Interviewer: How does a small protein grip a helical surface crowded with charged and polar side chains, which water already satisfies well? That is the problem posed by this site on a bacterial glutamyl-tRNA amidotransferase.

The target sequence is: MSLKQQLTDAMKEAMKAKASERLSTIRLIRSAIKNREIDTREELDDQEVIAILGTLVKQRKESAQVYRDNQRLDLAEKEEAELLILQEFLPEPLSDEELVALIDEIIGELGATSMRDMGPVMKSVGERAQGRADGKKASGLVKARLAG

The starting design, a 65-residue minibinder, is: GDEDEEEEKEDADYRRYLIAVFNDPDESPFEKERAKIYLKYLGKKYPDNKPLKEVVKKIEEEEAQ

Designer: Any polar group buried at such a site needs a partner to replace the water it gives up. The structures here are computed, not measured, and so is every verdict on whether a mutation strengthens, weakens or maintains binding. Each mutant is compared with the parent, meaning the best binder so far. The first parent is the starting design, which the model cannot place reliably on the target.

Interviewer: What happens with E7Q and D11L, both in the binder's first helix?

Designer: Predicted affinity is essentially unchanged. Two negative charges give way to an amide and a hydrophobic side chain, but the binder's position remains uncertain, so there are no dependable contacts to compare.

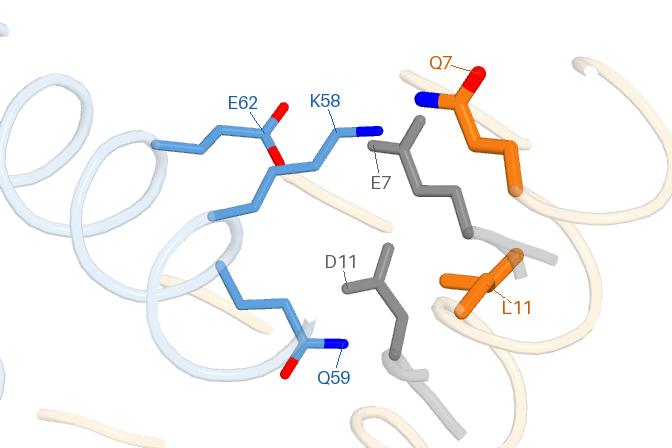
E7Q and D11L near target K58, Q59 and E62, with old side chains in gray, new ones in orange and target residues in blue. Only one of the repeated predictions is pictured each time, with dashes for its possible hydrogen bonds; the text follows the consensus of the predictions, so the two can differ.

Interviewer: And Y41F, in the second helix?

Designer: It is computed to be neutral. Phenylalanine keeps the aromatic ring and drops the hydroxyl. With neither version docked convincingly, this says little about what the hydroxyl might do in a complex.

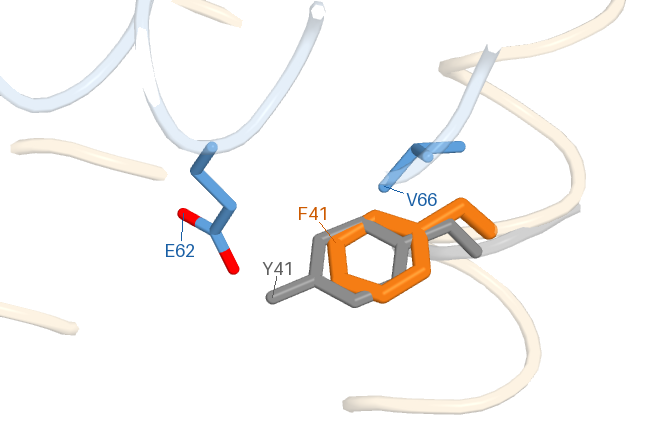
Y41F beside target E62 and V66.

Interviewer: What about D13L with R16M?

Designer: That mutant is predicted to bind about as well as the parent. An acid and a base on the first helix both become hydrophobic, and the extra nonpolar surface does not settle the binder into a clear orientation.

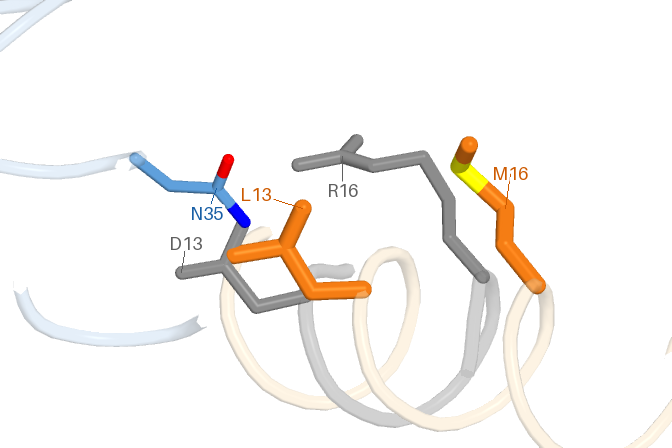
D13L and R16M, shown with target N35.

Interviewer: How does K45R fare?

Designer: Predicted binding stays about level. This second-helix position keeps its positive charge, now spread over a group with more hydrogen-bond donors, but neither side chain can be assigned a partner.

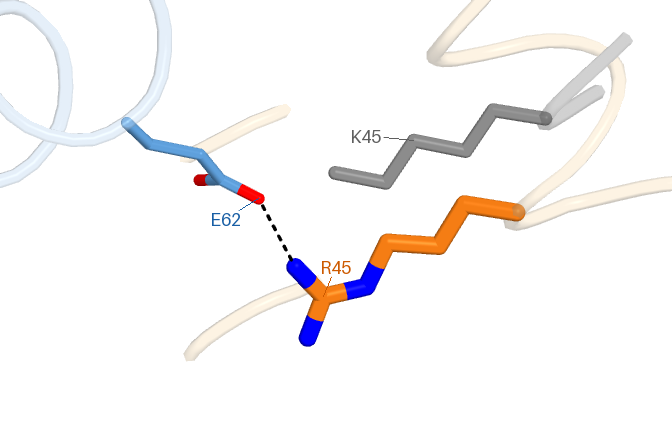
K45R alongside target E62.

Interviewer: What does Y38F do?

Designer: It makes little difference to predicted affinity. There is a structural clue, though. The parent's tyrosine has no trustworthy placement, whereas the phenylalanine rests against target E62, S63 and V66. That suggests a ledge for an aromatic ring from the second helix, although these contacts bring no clear gain and the mutation is not kept.

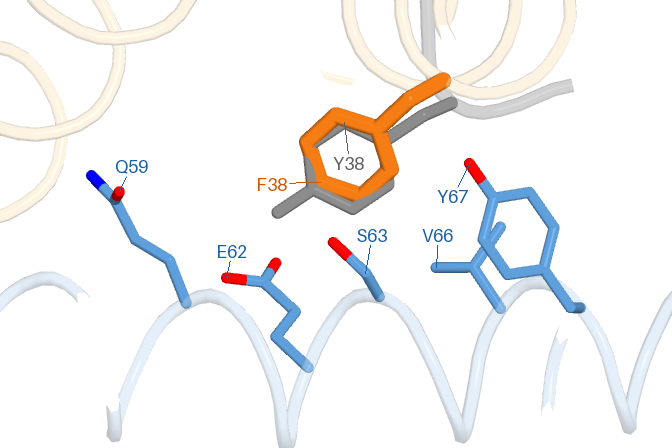
Y38F among target Q59, E62, S63, V66 and Y67.

Interviewer: Suppose E10T is combined with Y38S.

Designer: The pair is computed to be roughly neutral. The first helix loses a charge and the second loses a ring, each in exchange for a small hydroxyl-bearing side chain. The arrangement of the two proteins is unresolved both before and after.

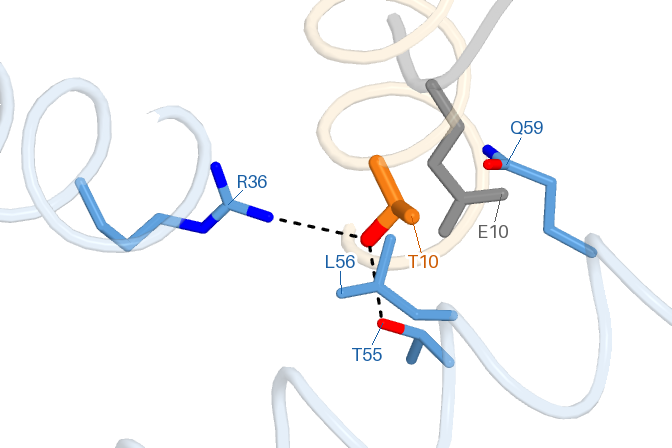
E10T with target R36, T55, L56 and Q59.

Interviewer: And I37E with Y38V?

Designer: Predicted affinity is lower. An acid replaces one hydrophobic residue on the second helix, and its neighbor shrinks. Losing nonpolar surface could matter, but without a reliable complex I cannot show that or divide the blame.

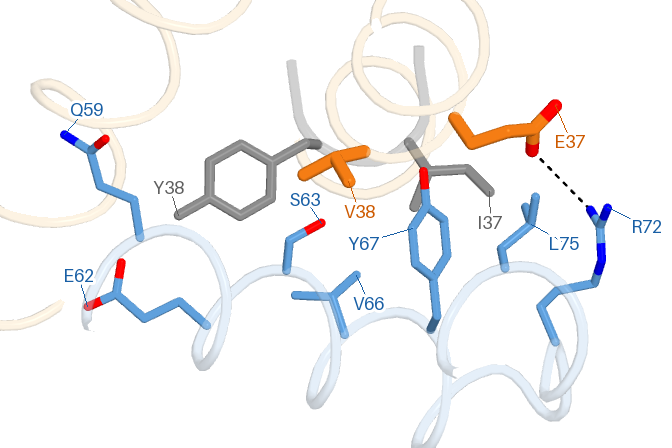
I37E and Y38V with target Q59, E62, S63, V66, Y67, R72 and L75.

Interviewer: What is the result for Y41R?

Designer: It is predicted to bind worse. A flexible, positive side chain replaces the ring. Since phenylalanine is tolerated here, the position may prefer an aromatic residue, though there are no credible contacts to confirm it.

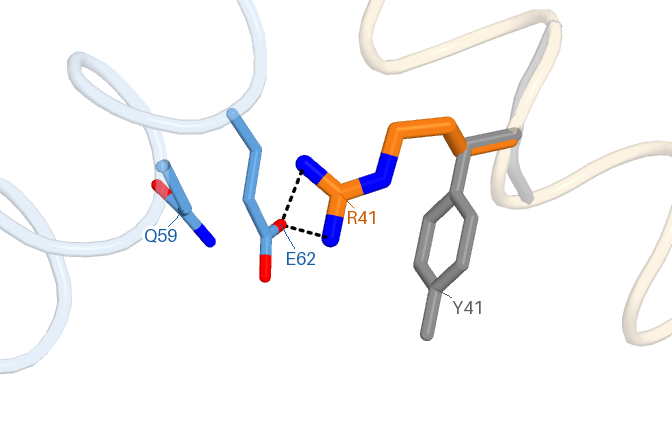
Y41R near target Q59 and E62, with the old binder superimposed on the new pose.

Interviewer: How about E7F together with E33S?

Designer: Predicted binding is much the same. Each helix gives up an acid, one for a large ring and the other for a small polar group. Once again, trimming negative charge leaves the binder without a definite place on the target.

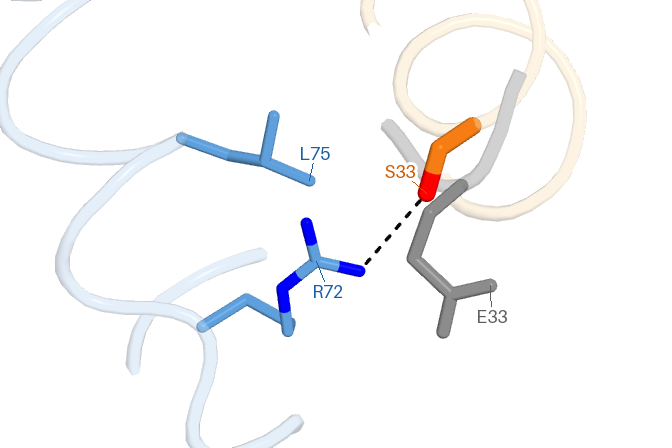
E33S next to target R72 and L75.

Interviewer: What comes of Y41I with K45N?

Designer: The combination is computed to be unfavorable. The second helix loses both a ring and a positive charge. That fits an aromatic preference at binder position 41, but K45N could equally be responsible, and the docking is too uncertain to tell.

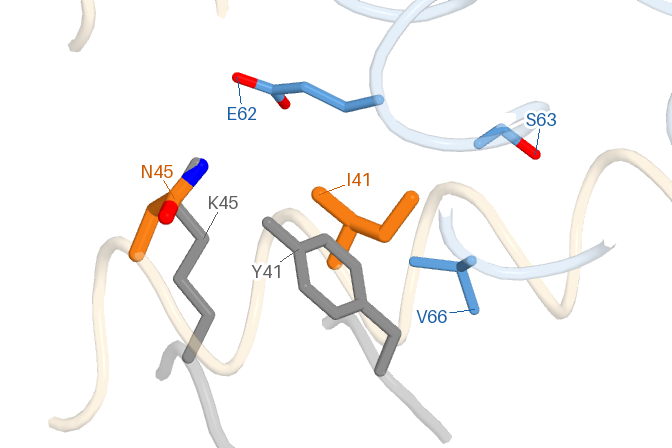
Y41I and K45N with target E62, S63 and V66.

Interviewer: And E33R?

Designer: Predicted binding is weaker. This reverses a charge on the second helix, whereas removing it, in the mutant containing E33S, has little effect. Repulsion from a positive group on the target is plausible, but no reliable structure shows it. The starting design is still the parent.

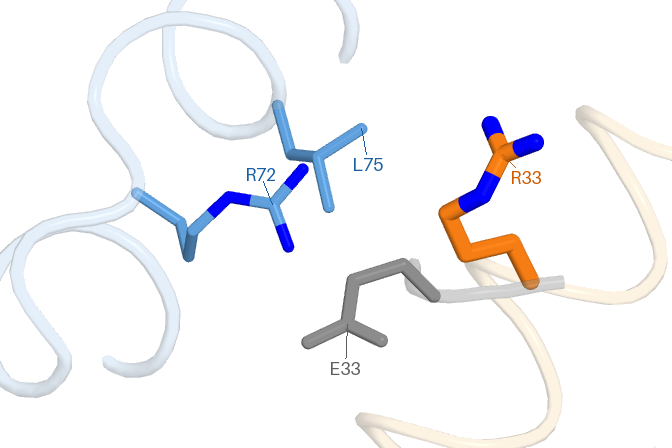
E33R facing target R72 and L75.

Interviewer: What does D11N do?

Designer: Predicted affinity is far higher. The binder now takes up a well-defined position, with N11 on its first helix hydrogen-bonded to target Q59. Asparagine is nearly the same size as aspartate, but it is uncharged and can donate hydrogen bonds as well as accept them, which suits a glutamine partner. It is probably also cheaper to bury.

Leucine removes the same charge without a gain, which hints that the amide matters, although that mutant also carries E7Q. D11N is kept, and this mutant becomes the parent.

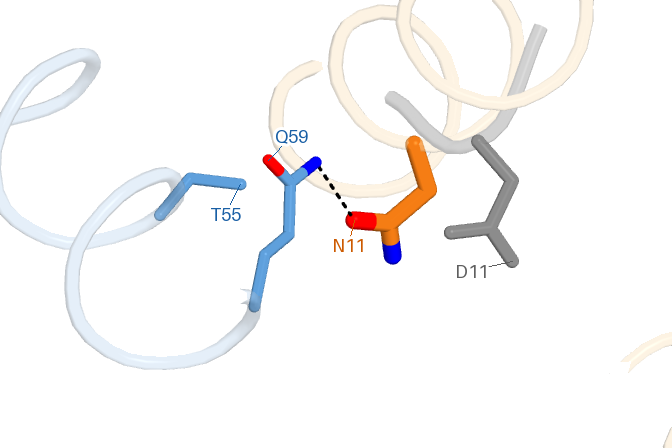
D11N beside target T55 and Q59.

Interviewer: On that parent, what about E7K?

Designer: It is predicted to destabilize the complex severely. The parent's E7 forms a salt bridge with target K58, and with lysine there the binder no longer docks reliably. The likely reason is that attraction has turned into repulsion. The earlier mutants containing E7Q and E7F may escape a penalty because their parent has no established interface to lose. E7 stays.

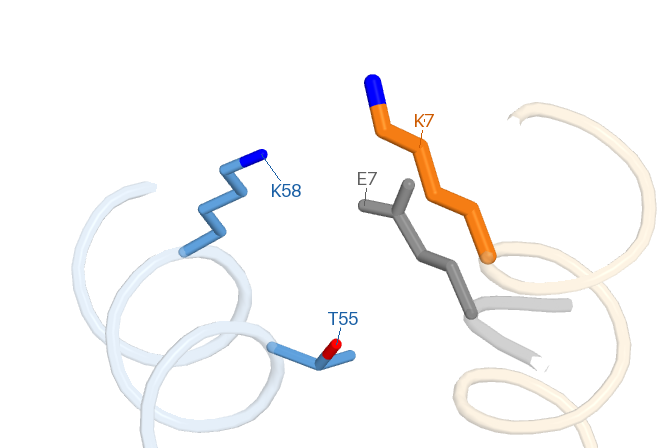
E7K with target T55 and K58.

Interviewer: How does Y14R turn out?

Designer: It is predicted to bind better. The tyrosine, on the first helix, lies against target Q59 and R60. Arginine preserves that packing and adds hydrogen bonds to the target's Q59 backbone and S63, plus a salt bridge to target E79. It also puts a positive charge near target R60, but the new polar contacts seem to outweigh that cost. Y14R joins the parent.

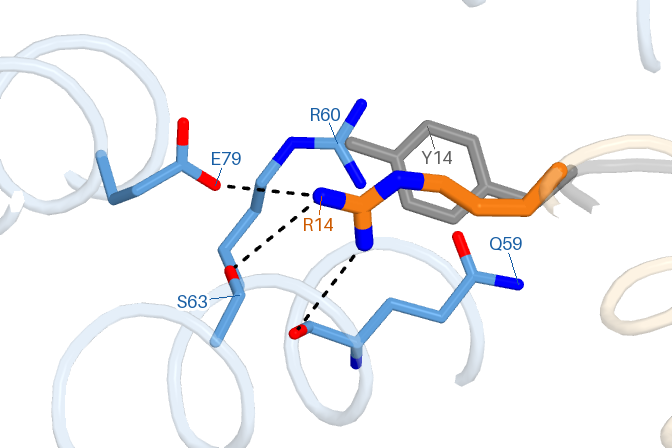
Y14R among target Q59, R60, S63 and E79.

Interviewer: What happens when E10V and Y41F are made together?

Designer: They are predicted to stabilize the complex. Binder E10 packs against target T55 and has a hydrogen bond to target Q59 involving the backbone; valine retains only the packing. At binder position 41, the ring stays against target E62 and V66 but loses its hydrogen bond to E62. Elsewhere, binder K9 comes into contact with target R36.

So two hydrogen bonds disappear and the prediction still improves, perhaps because fewer polar groups have to shed water. Neither mutation can take the credit alone, since Y41F by itself appears only in the undocked starting design. Both are carried forward.

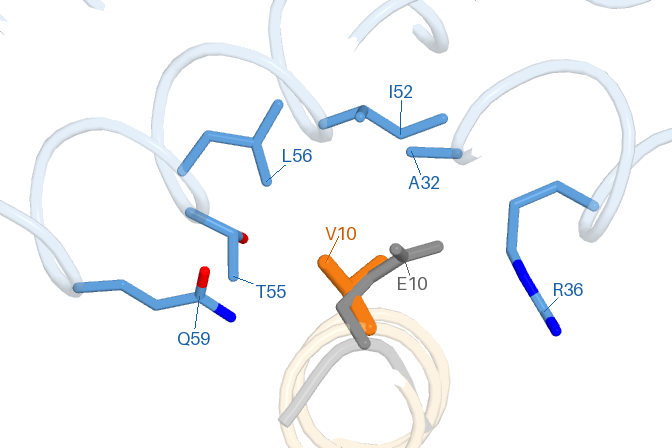
E10V with target A32, R36, I52, T55, L56 and Q59.

Interviewer: And R14Y combined with I37R?

Designer: Predicted binding is much weaker, and the defined binding arrangement is lost. In the parent, binder R14 packs against target Q59 and R60 and pairs with E79, while binder I37 nestles against target Y67 and N70. Tyrosine at position 14 is compatible with docking in an earlier parent, so I suspect the charge replacing isoleucine's hydrophobic surface. That remains an inference, because the two change together. Neither is kept.

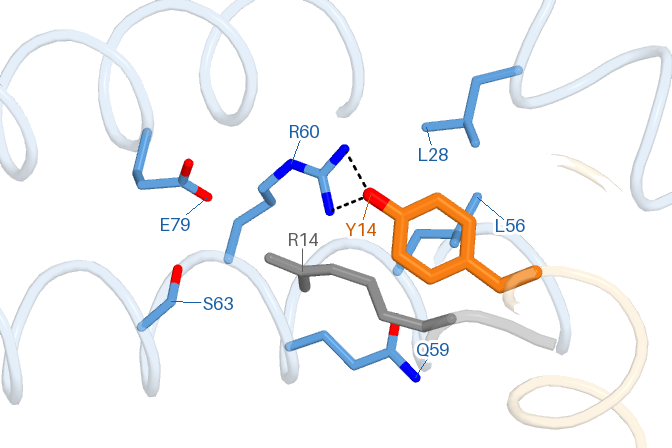
R14Y with target L28, L56, Q59, R60, S63 and E79.

Interviewer: What about R14H?

Designer: Predicted affinity is about the same. Histidine still touches target Q59, but gives up the packing against R60 and the salt bridge with E79. It also removes the clash of like charges with R60. Meanwhile, binder V10, Y17 and F30 gain contacts with target R36, L28 and D74, respectively. These changes may balance out, so the salt bridge does not look indispensable. The parent keeps R14.

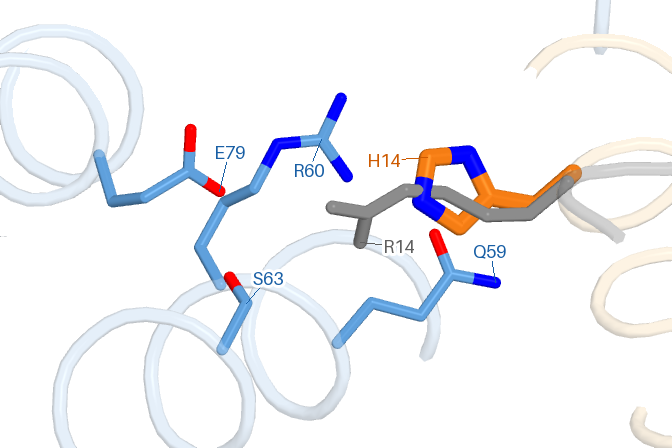
R14H near target Q59, R60, S63 and E79.

Interviewer: Which design comes out best overall?

Designer: The one carrying E10V, D11N, Y14R and Y41F. It is predicted to bind far better than the starting design, and its interface is modelled with confidence.

Its sequence is: GDEDEEEEKVNADRRRYLIAVFNDPDESPFEKERAKIYLKFLGKKYPDNKPLKEVVKKIEEEEAQ

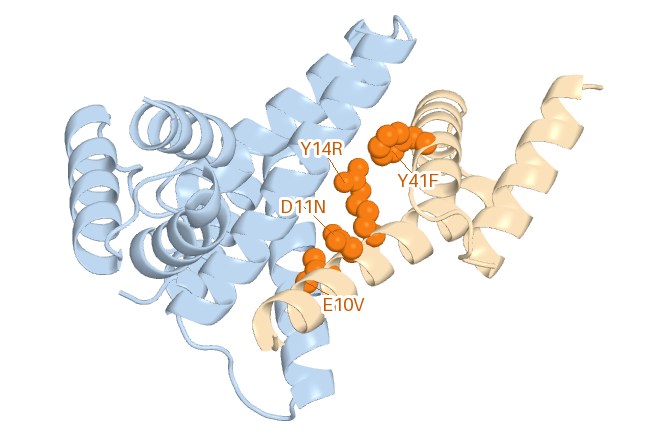
The final complex, with the target in pale blue, the binder in pale orange and side chains that differ from the start as orange spheres.

Interviewer: What does this target want from a binder?

Designer: On the first helix, the predictions favor a small neutral amide at position 11 to hydrogen-bond with target Q59, and an acid at 7 for target K58. Those have the clearest support. At 14 they favor arginine over tyrosine, with histidine about as good as arginine. Valine at 10 fits against target T55, though its benefit appears only alongside Y41F. Binder E6 and D13 pair with target R36, and binder K9 with target D39, but those roles rest on the modelled structure alone.

The second helix supplies a hydrophobic strip. Binder I37 meets target Y67 and N70, the rings of Y38 and F41 cover target E62 and V66, and binder F30 rests on target L75 and K78. Complementary charges accompany it: binder E33 with target R72, binder R34 with target E79 and E82, and binder K45 with target E62.

The predictions disfavor a positive charge at binder position 7 or 33, and arginine in place of the ring at 41. They also argue against a charge at 37, though that evidence comes only from double mutants. Overall, they favor nonpolar packing surrounded by matched charges, with a neutral hydrogen-bonding partner for target Q59.